Client: My target is the ribosomal protein S18 acetylase RimI from Commensalibacter communis: MPVIHNTKFTIRPLEADNSGLLIDLFVKSIHETANKDYSPEQIKAWSQINPEQWHNKFKELTTWVAITKENFIIGFISLQATHHIEMLYVHPTYQRIGVAAQLLKKLEDQEMIHHIKMLSTDASITAKPFFEKHQFTVVTHQHVYCRGQLLTNFQMKKYF

My starting design is a 64-residue minibinder: LEEVLKKLTPEQIKEYTENANRTLDAVEADGGDDDERIYRVDIPLTDEEAPYWLAILQYLKSQR

Folding the sequences together gives this model.
């Protein structure tokens, strides 16, 4: 596992047409990091991908990726509209090198240029501690129905 | 299902049934097999109540 070494990465935009490159990372992240908080059935429901619907979803998102020198994508963040973080995922073998924090910082630096006063997200149980660490607060404890499963998540907001 | 209904008030049964049907109507309107869509449950549920709501939904789905 290369995670033990100092891994250098940069953050760059990803064109929506290339959203298919994110599928394996999305699936791996959920399966390897959410199993303490969600059942196998919930994880299966959450991680199912229809490629056409995935592609269409990303047409409405602005996406940044964390990418290594070897052009390996190790994380991504996606913004819906000007203020809603729709997705934030980090490759499970790269969890301890600040990837999620740097993706969020990149997004927040963009928000400052556009004078945005607030960011929102719907965080999983698994992601909630990360967002709390970065000054998001829970607004709503909620449940979502997805493919025969009910998943707990948290509507969270950060004000600037 | 009978065990679930014994644990709910008549008001809860009515509310969950109406909400679960609205959720199923939305799923069917979207094509039934849409793997990407997520439907927020728009009534308040605690984590303890959520399995009862799901059991009601699953029963209603089986009757369609």
């Amino acid at each position: 596992m290369p995670v033990i070494h100092n891994t250098k990465f940069t953050i760059r935009p990803l064109e929506a047409d290339n959203s298919g490159l994110l599928i394996d990372l999305f699936v791996k992240s959920i399966h390897e990091t959410a199993n303490k908080d969600y059942s196998p059935e919930q994880i299966k429901a959450w991680s199912q991908i229809n490629p056409e619907q995935w592609h269409n979803k990303f047409k409405e998102l602005t996406t940044w990726v964390a990418i290594t020198k070897e052009n390996f994508i190790i994380g991504f963040i996606s913004l819906q509209a000007t203020h809603h973080i729709e997705m934030l995922y980090v490759h499970p073998t790269y969890q301890r090198i600040g990837v999620a924090a740097q993706l969020l910082k990149k997004l927040e630096d963009q928000e400052m240029i556009h004078h945005i006063k607030m960011l929102s997200t719907d965080a999983s149980i698994t992601a909630k501690p990360f967002f709390e660490k970065h000054q998001f607060t829970v607004v709503t404890h909620q449940h979502v129905y997805c493919r025969g499963q009910l998943l707990t998540n948290f509507q969270m907001k950060k004000y600037f | 299902l009978e065990e679930v209904l014994k644990k709910l008030t008549p008001e809860q049964i009515k509310e969950y049934t109406e909400n679960a049907n609205r959720t199923l109507d939305a799923v069917e309107a979207d094509g039934g097999d849409d793997d990407e869509r997520i439907y927020r449950v728009d009534i308040p549920l605690t984590d303890e109540e959520a399995p009862y709501w799901l059991a009601i939904l699953q029963y209603l789905k089986s009757q369609r």

How does it sit on the target?

Consultant: The structures and binding outcomes here are all predictions, with no experimental measurements behind them. A binder loop lies along a target strand, its Tyr39 and Val41 forming backbone hydrogen bonds with target Tyr145 and His143. The binder's helices gather around Tyr145, with Thr23 and Val27 from helix 2 and Trp53, Leu54 and Leu57 from helix 3, while Ala50 rests against target His143. Toward one end of the loop, binder Glu36 reaches target Asn50, Gln53 and Lys57. Toward the other, binder Asp47 hydrogen-bonds to target His141, His143 and Thr152. This design is the parent until a variant outranks it and takes over.

Client: What do I38N and L57F together do to affinity?

Consultant: They leave predicted affinity about the same, so the parent stays. In the loop, Asn38 touches target Val144 and Cys146 as isoleucine did, and Phe57 still meets target Tyr145. Binder Thr23 and Val27 lose that tyrosine, and Glu36 loses its bond to target Asn50, at no evident net cost.

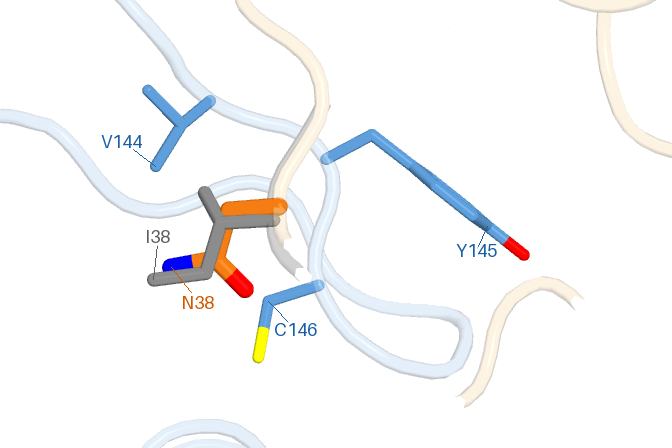
I38N near target Val144, Tyr145 and Cys146, with the old side chain gray, the new one orange and target residues blue. These views use one predicted model apiece and draw its polar contacts as dashes; the description keeps to bonds found in a majority of the models.

Client: Should T23F and D34N go into the affinity-maturation round?

Consultant: They are optional; modelled binding seems unaffected, and neither is kept. Phe23 takes over threonine's contact with target Tyr145, while binder Val27 and Trp53 lose theirs, perhaps an even trade. Loop residue 34 only grazes the target in either form.

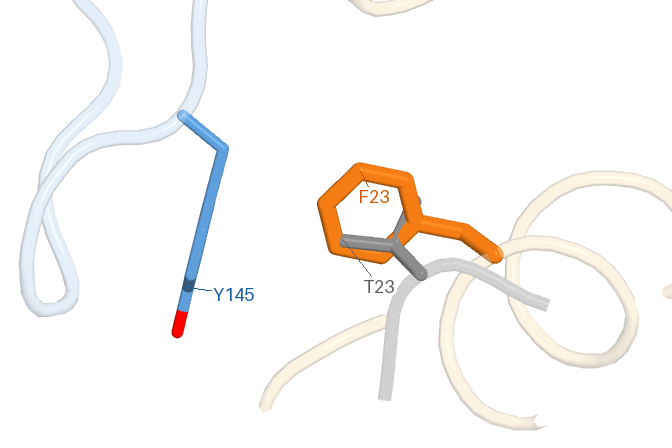
T23F beside target Tyr145.

Client: Does D35S with E36N improve binding, or is it a liability?

Consultant: It improves predicted binding, and this variant becomes the parent. Where Asp35 hardly reached the target, Ser35 hydrogen-bonds to Gln53 and, through its backbone, to Arg147. Asn36 gives up the salt bridge to target Lys57 but keeps its other bonds, adds one to Arg147 and settles against Ile49 and Asn50. Short, neutral polar groups may fit this patch more closely, though the credit cannot be divided between the mutations.

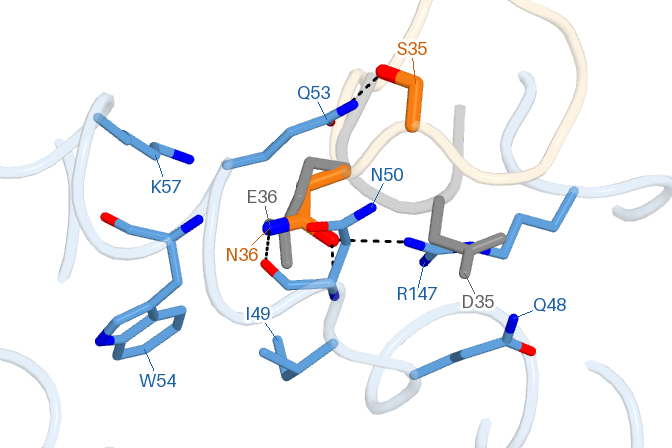
D35S and E36N among target Ile49, Asn50, Gln53, Lys57 and Arg147.

Client: Could A50V weaken the interaction?

Consultant: Yes, it is predicted to weaken it greatly, so alanine stays. Val50 on helix 3 touches target Leu150 as well as His143, but binder Asp47 loses its bonds to both target histidines, and Asn36 its backbone bond to target Gln53. The added bulk probably disturbs a close fit against the strand.

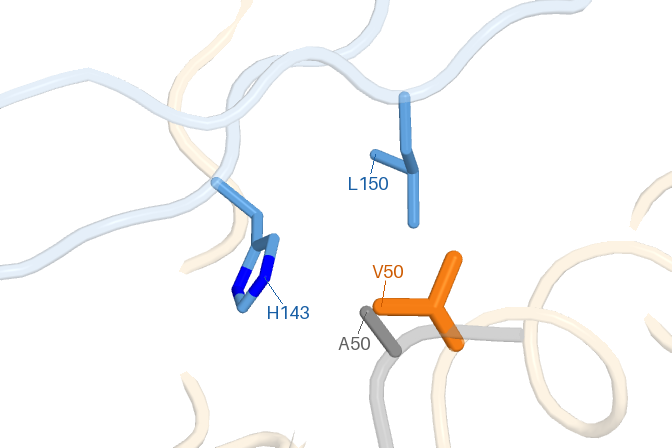
A50V beside target His143 and Leu150.

Client: What happens to affinity with D34E and D47L?

Consultant: Computed affinity falls sharply, and both are dropped. Glu34 exchanges a backbone bond to target Asn50 for contacts with Tyr145, Arg147 and Gly148, while binder Asp33 lets go of Arg147. Leu47 rests on target Thr152 but cannot make aspartate's side-chain hydrogen bonds. New contacts from binder Val41 and Leu45 apparently do not compensate, and either mutation could be responsible.

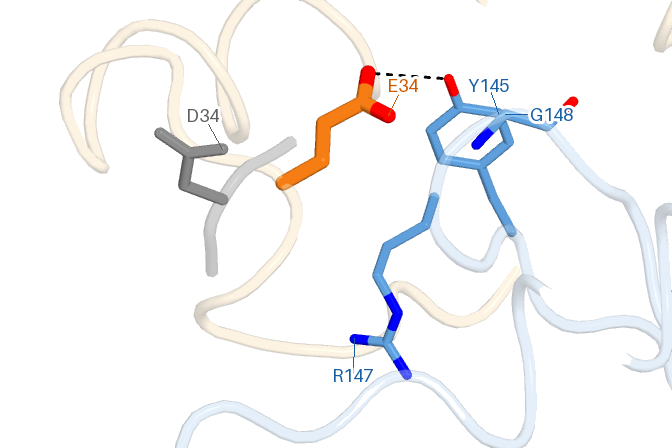
D34E near target Tyr145, Arg147 and Gly148, with the old binder laid onto the new pose.

Client: Do N36Y and L57R belong in affinity maturation?

Consultant: No; they seem to undermine modelled binding. Tyr36 keeps hold of target Gln53 but loses asparagine's contacts with Ile49 and Asn50, suggesting that the ring fits poorly. Arg57 adds a hydrogen bond to target Tyr145, yet binder Thr23 comes away from that residue, so both sites may contribute.

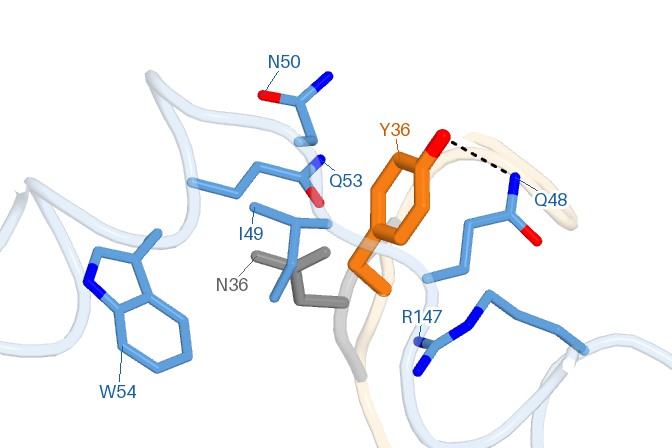
N36Y among target Ile49, Asn50, Gln53 and Arg147.

Client: Is N36E with W53F an improvement or a liability?

Consultant: It is a predicted liability, so the parent stands. Glu36 forms a salt bridge with target Arg147 but no longer nestles against Ile49 and Asn50. On helix 3, the smaller Phe53 retains target Leu150 and loses Tyr145, which binder Leu54 also leaves. A new bond from binder Lys61 to that tyrosine may be poor compensation for the lost packing.

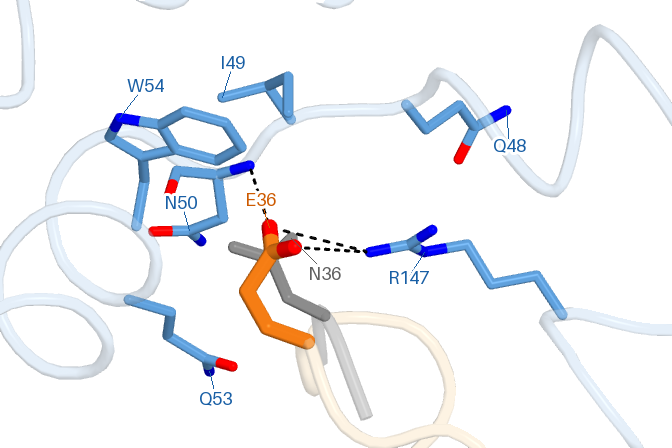
N36E among target Ile49, Asn50, Gln53 and Arg147.

Client: Could L45I and D47G loosen the interaction?

Consultant: Yes, they are expected to weaken it, and neither is kept. Ile45 preserves the backbone bond to target His143 and adds packing there. Gly47 has no side chain to reach target His141 or Thr152 and scarcely meets His143. That loss, or a floppier loop, could explain the result.

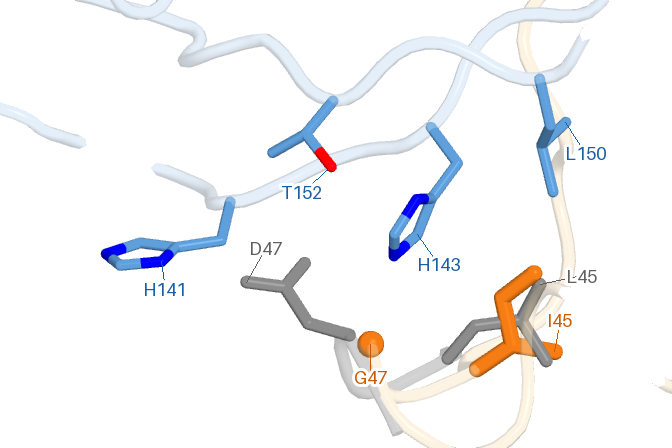
L45I and D47G near target His141, His143, Leu150 and Thr152.

Client: How do D47N and A50M affect affinity?

Consultant: They reduce predicted affinity and are set aside. Asn47 makes no lasting target contact in place of aspartate's bonds. Met50 reaches target Leu150, as valine did, while binder Leu54 loses that contact, and Asp33 and Asn36 lose bonds to target Arg147. Crowding at position 50 is plausible, though not isolated here.

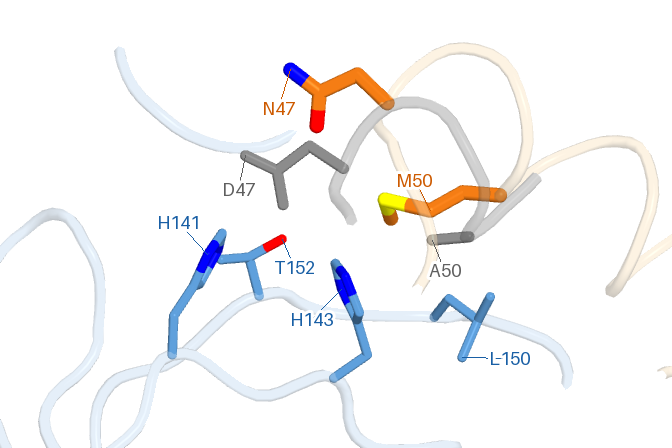
D47N and A50M near target His141, His143, Leu150 and Thr152.

Client: Should R40T and A50Y go forward?

Consultant: No; they seem to undermine predicted binding severely. In the parent, loop residue Arg40 lies against target Gln142, and Ala50 against His143. The variant cannot be placed reliably on the target, so its contacts offer no explanation, although a tyrosine may well be too large where valine already fares badly.

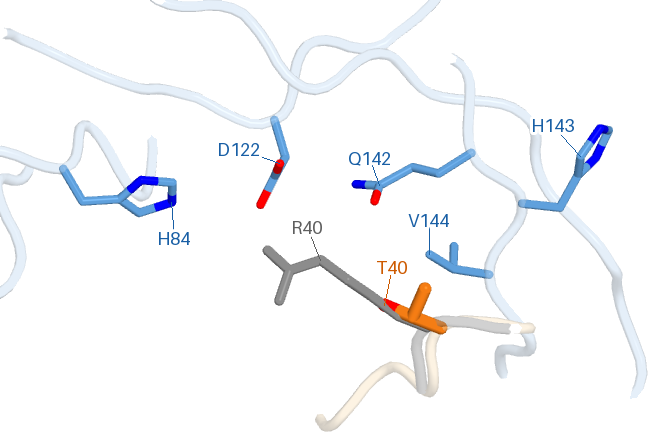
R40T with target His84, Asp122, Gln142, His143 and Val144.

Client: Do I38Y and D47N help binding or hurt it?

Consultant: Neither; the pair is computed to be neutral, and the parent remains. Tyr38 keeps the packing against target Val144 and Cys146 and also reaches Trp46, hydrogen-bonding to its backbone. Asn47 retains only the bond to target His141. A gain at one site may offset a loss at the other.

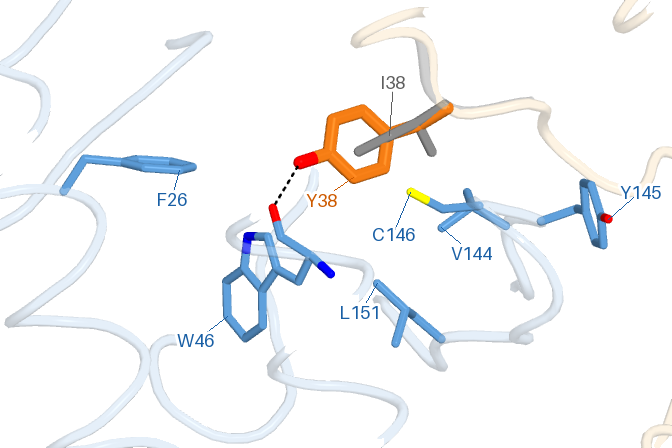
I38Y near target Trp46, Val144 and Cys146.

Client: Could N36S weaken the interaction?

Consultant: Unlikely; predicted binding stays similar, and Asn36 is retained. Serine gives up target Ile49, Asn50 and Arg147 but bonds to Gln53 through both side chain and backbone. A small polar residue that holds Gln53 appears to be enough.

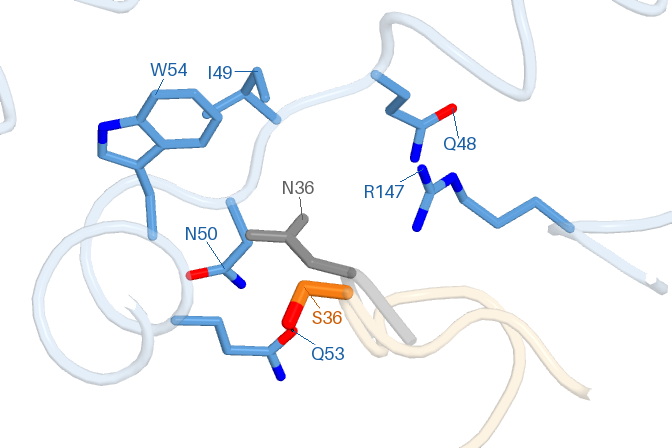
N36S among target Ile49, Asn50, Gln53 and Arg147.

Client: What do Y39I and V41T do to affinity?

Consultant: They reduce it greatly in the predictions and are discarded. Both loop residues keep their backbone bonds to the target strand, and Thr41 even adds a side-chain bond. However, the packing of Tyr39 against target Tyr145 and of Val41 against His143 disappears, and binder Asp33 and Leu54 also lose contacts. Backbone pairing seems to need support from side chains that cover those rings.

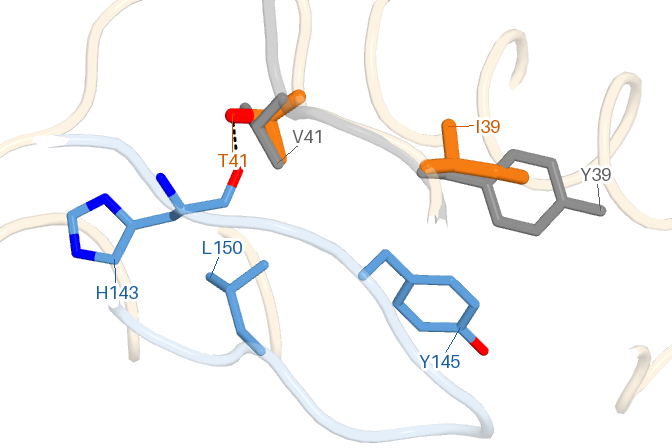
Y39I and V41T beside target His143, Tyr145 and Leu150.

Client: Should the maturation round include S35N and A50E?

Consultant: No; modelled binding seems to suffer. Asn35 loses serine's bond to target Gln53. Glu50 gains a bond to target His143 and touches Leu150, but binder Leu45 and Asp47 lose bonds to His143 and His141, respectively. Again a larger residue 50 appears to gain contacts at its neighbors' expense.

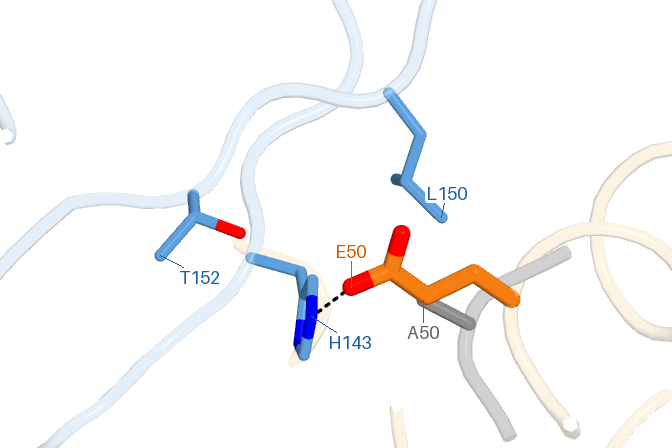
A50E near target His143, Leu150 and Thr152.

Client: Does V41S with T46L improve binding, or is it a liability?

Consultant: It is a serious predicted liability, so the parent is unchanged. No dependable bound arrangement emerges, leaving the cause uncertain. Binder Val41 covers target His143 in the parent, whereas Thr46 only brushes it, so losing valine's nonpolar bulk is a reasonable suspect.

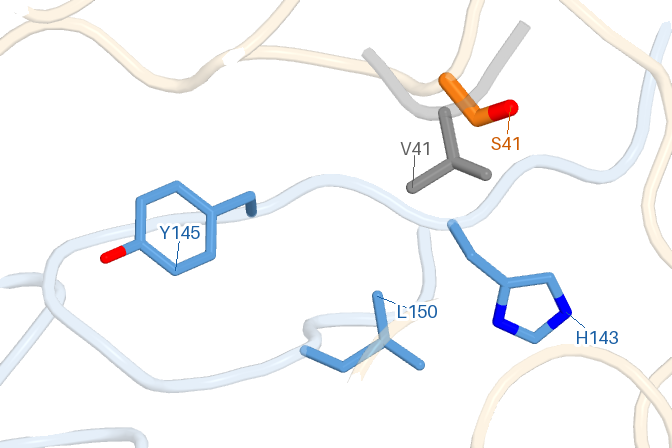
V41S with target His143, Tyr145 and Leu150.

Client: Could D33E and D47F weaken the interaction?

Consultant: Unlikely; they are expected to strengthen it, and this variant becomes the parent. The longer Glu33 keeps aspartate's contacts with target Arg147, adds a bond to its backbone, and both touches and hydrogen-bonds to Tyr145. Phe47 replaces polar bonds with packing against target His141, His143 and Thr152, a surface that may suit a flat ring. Binder Asp34 and Leu45 also gain backbone bonds. Either mutation, or both, could supply the benefit.

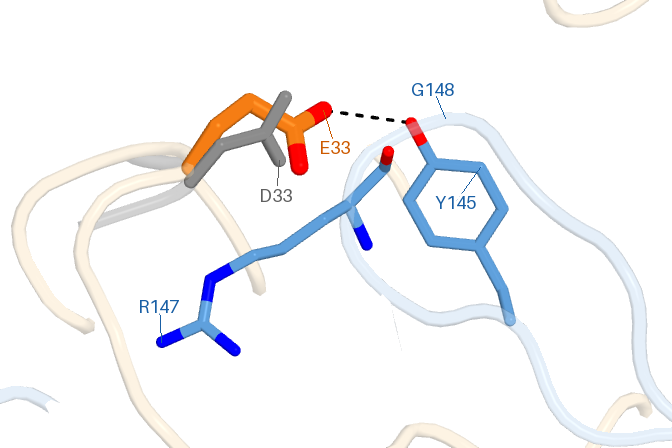
D33E beside target Tyr145, Arg147 and Gly148.

Client: What does N19S do to affinity?

Consultant: It raises predicted affinity and is carried forward. Neither asparagine nor serine at this helix 2 position makes a persistent target contact, so the interface contacts do not explain the gain.

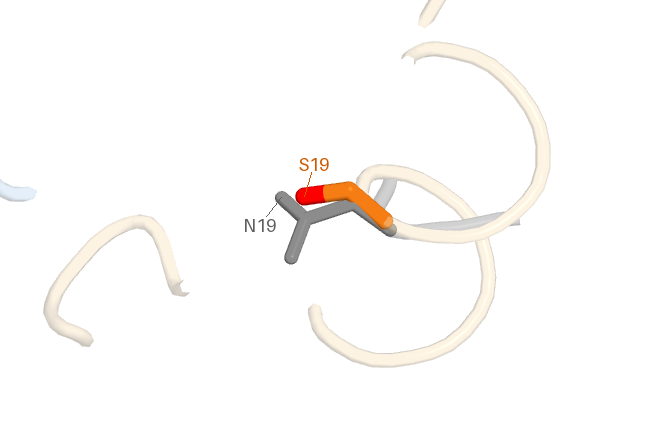
N19S, with no target residue close enough to be drawn.

Client: Which design comes out best overall?

Consultant: The one carrying N19S, D33E, D35S, E36N and D47F. It ranks far above the start in predicted binding, and its interface is modelled with confidence. Its sequence is: LEEVLKKLTPEQIKEYTESANRTLDAVEADGGEDSNRIYRVDIPLTFEEAPYWLAILQYLKSQR

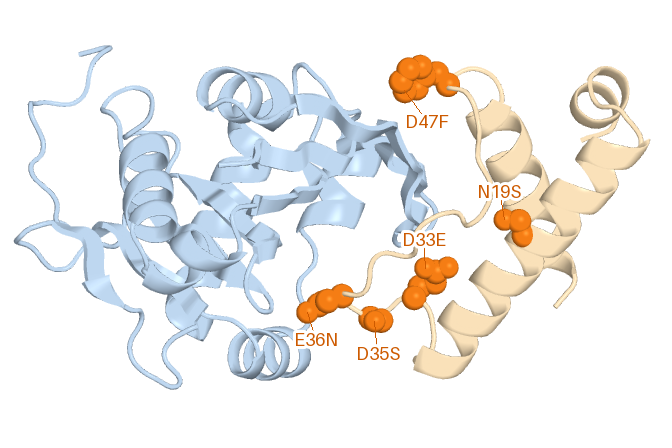
The whole final complex, with the target pale blue, the binder pale orange and side chains that differ from the start as orange spheres.

Client: What does this target want from a binder?

Consultant: The predictions favor a loop that pairs with the target strand and covers its rings, with aromatic Tyr39 against target Tyr145 and nonpolar Val41 against His143. Large hydrophobic residues on the binder's helix 3, namely Trp53, Leu54 and Leu57, pack around Tyr145. Near target Gln53 and Arg147, they favor short, neutral polar side chains: serine at binder position 35, and asparagine or serine at 36. Binder Glu33 and Phe47 are favored as a pair, and Ser19 for reasons that remain unclear. Binder positions 23 and 38 appear more tolerant, at least in the combinations seen.

The clearest thing to avoid is enlarging binder Ala50, since every variant that does so ranks lower, including valine alone. Paired mutations also argue against stripping the packing from positions 39, 41 and 53, placing long or bulky residues at 36, and putting glycine or leucine at 47. Added contacts do not guarantee better predicted binding, particularly when neighboring residues lose theirs.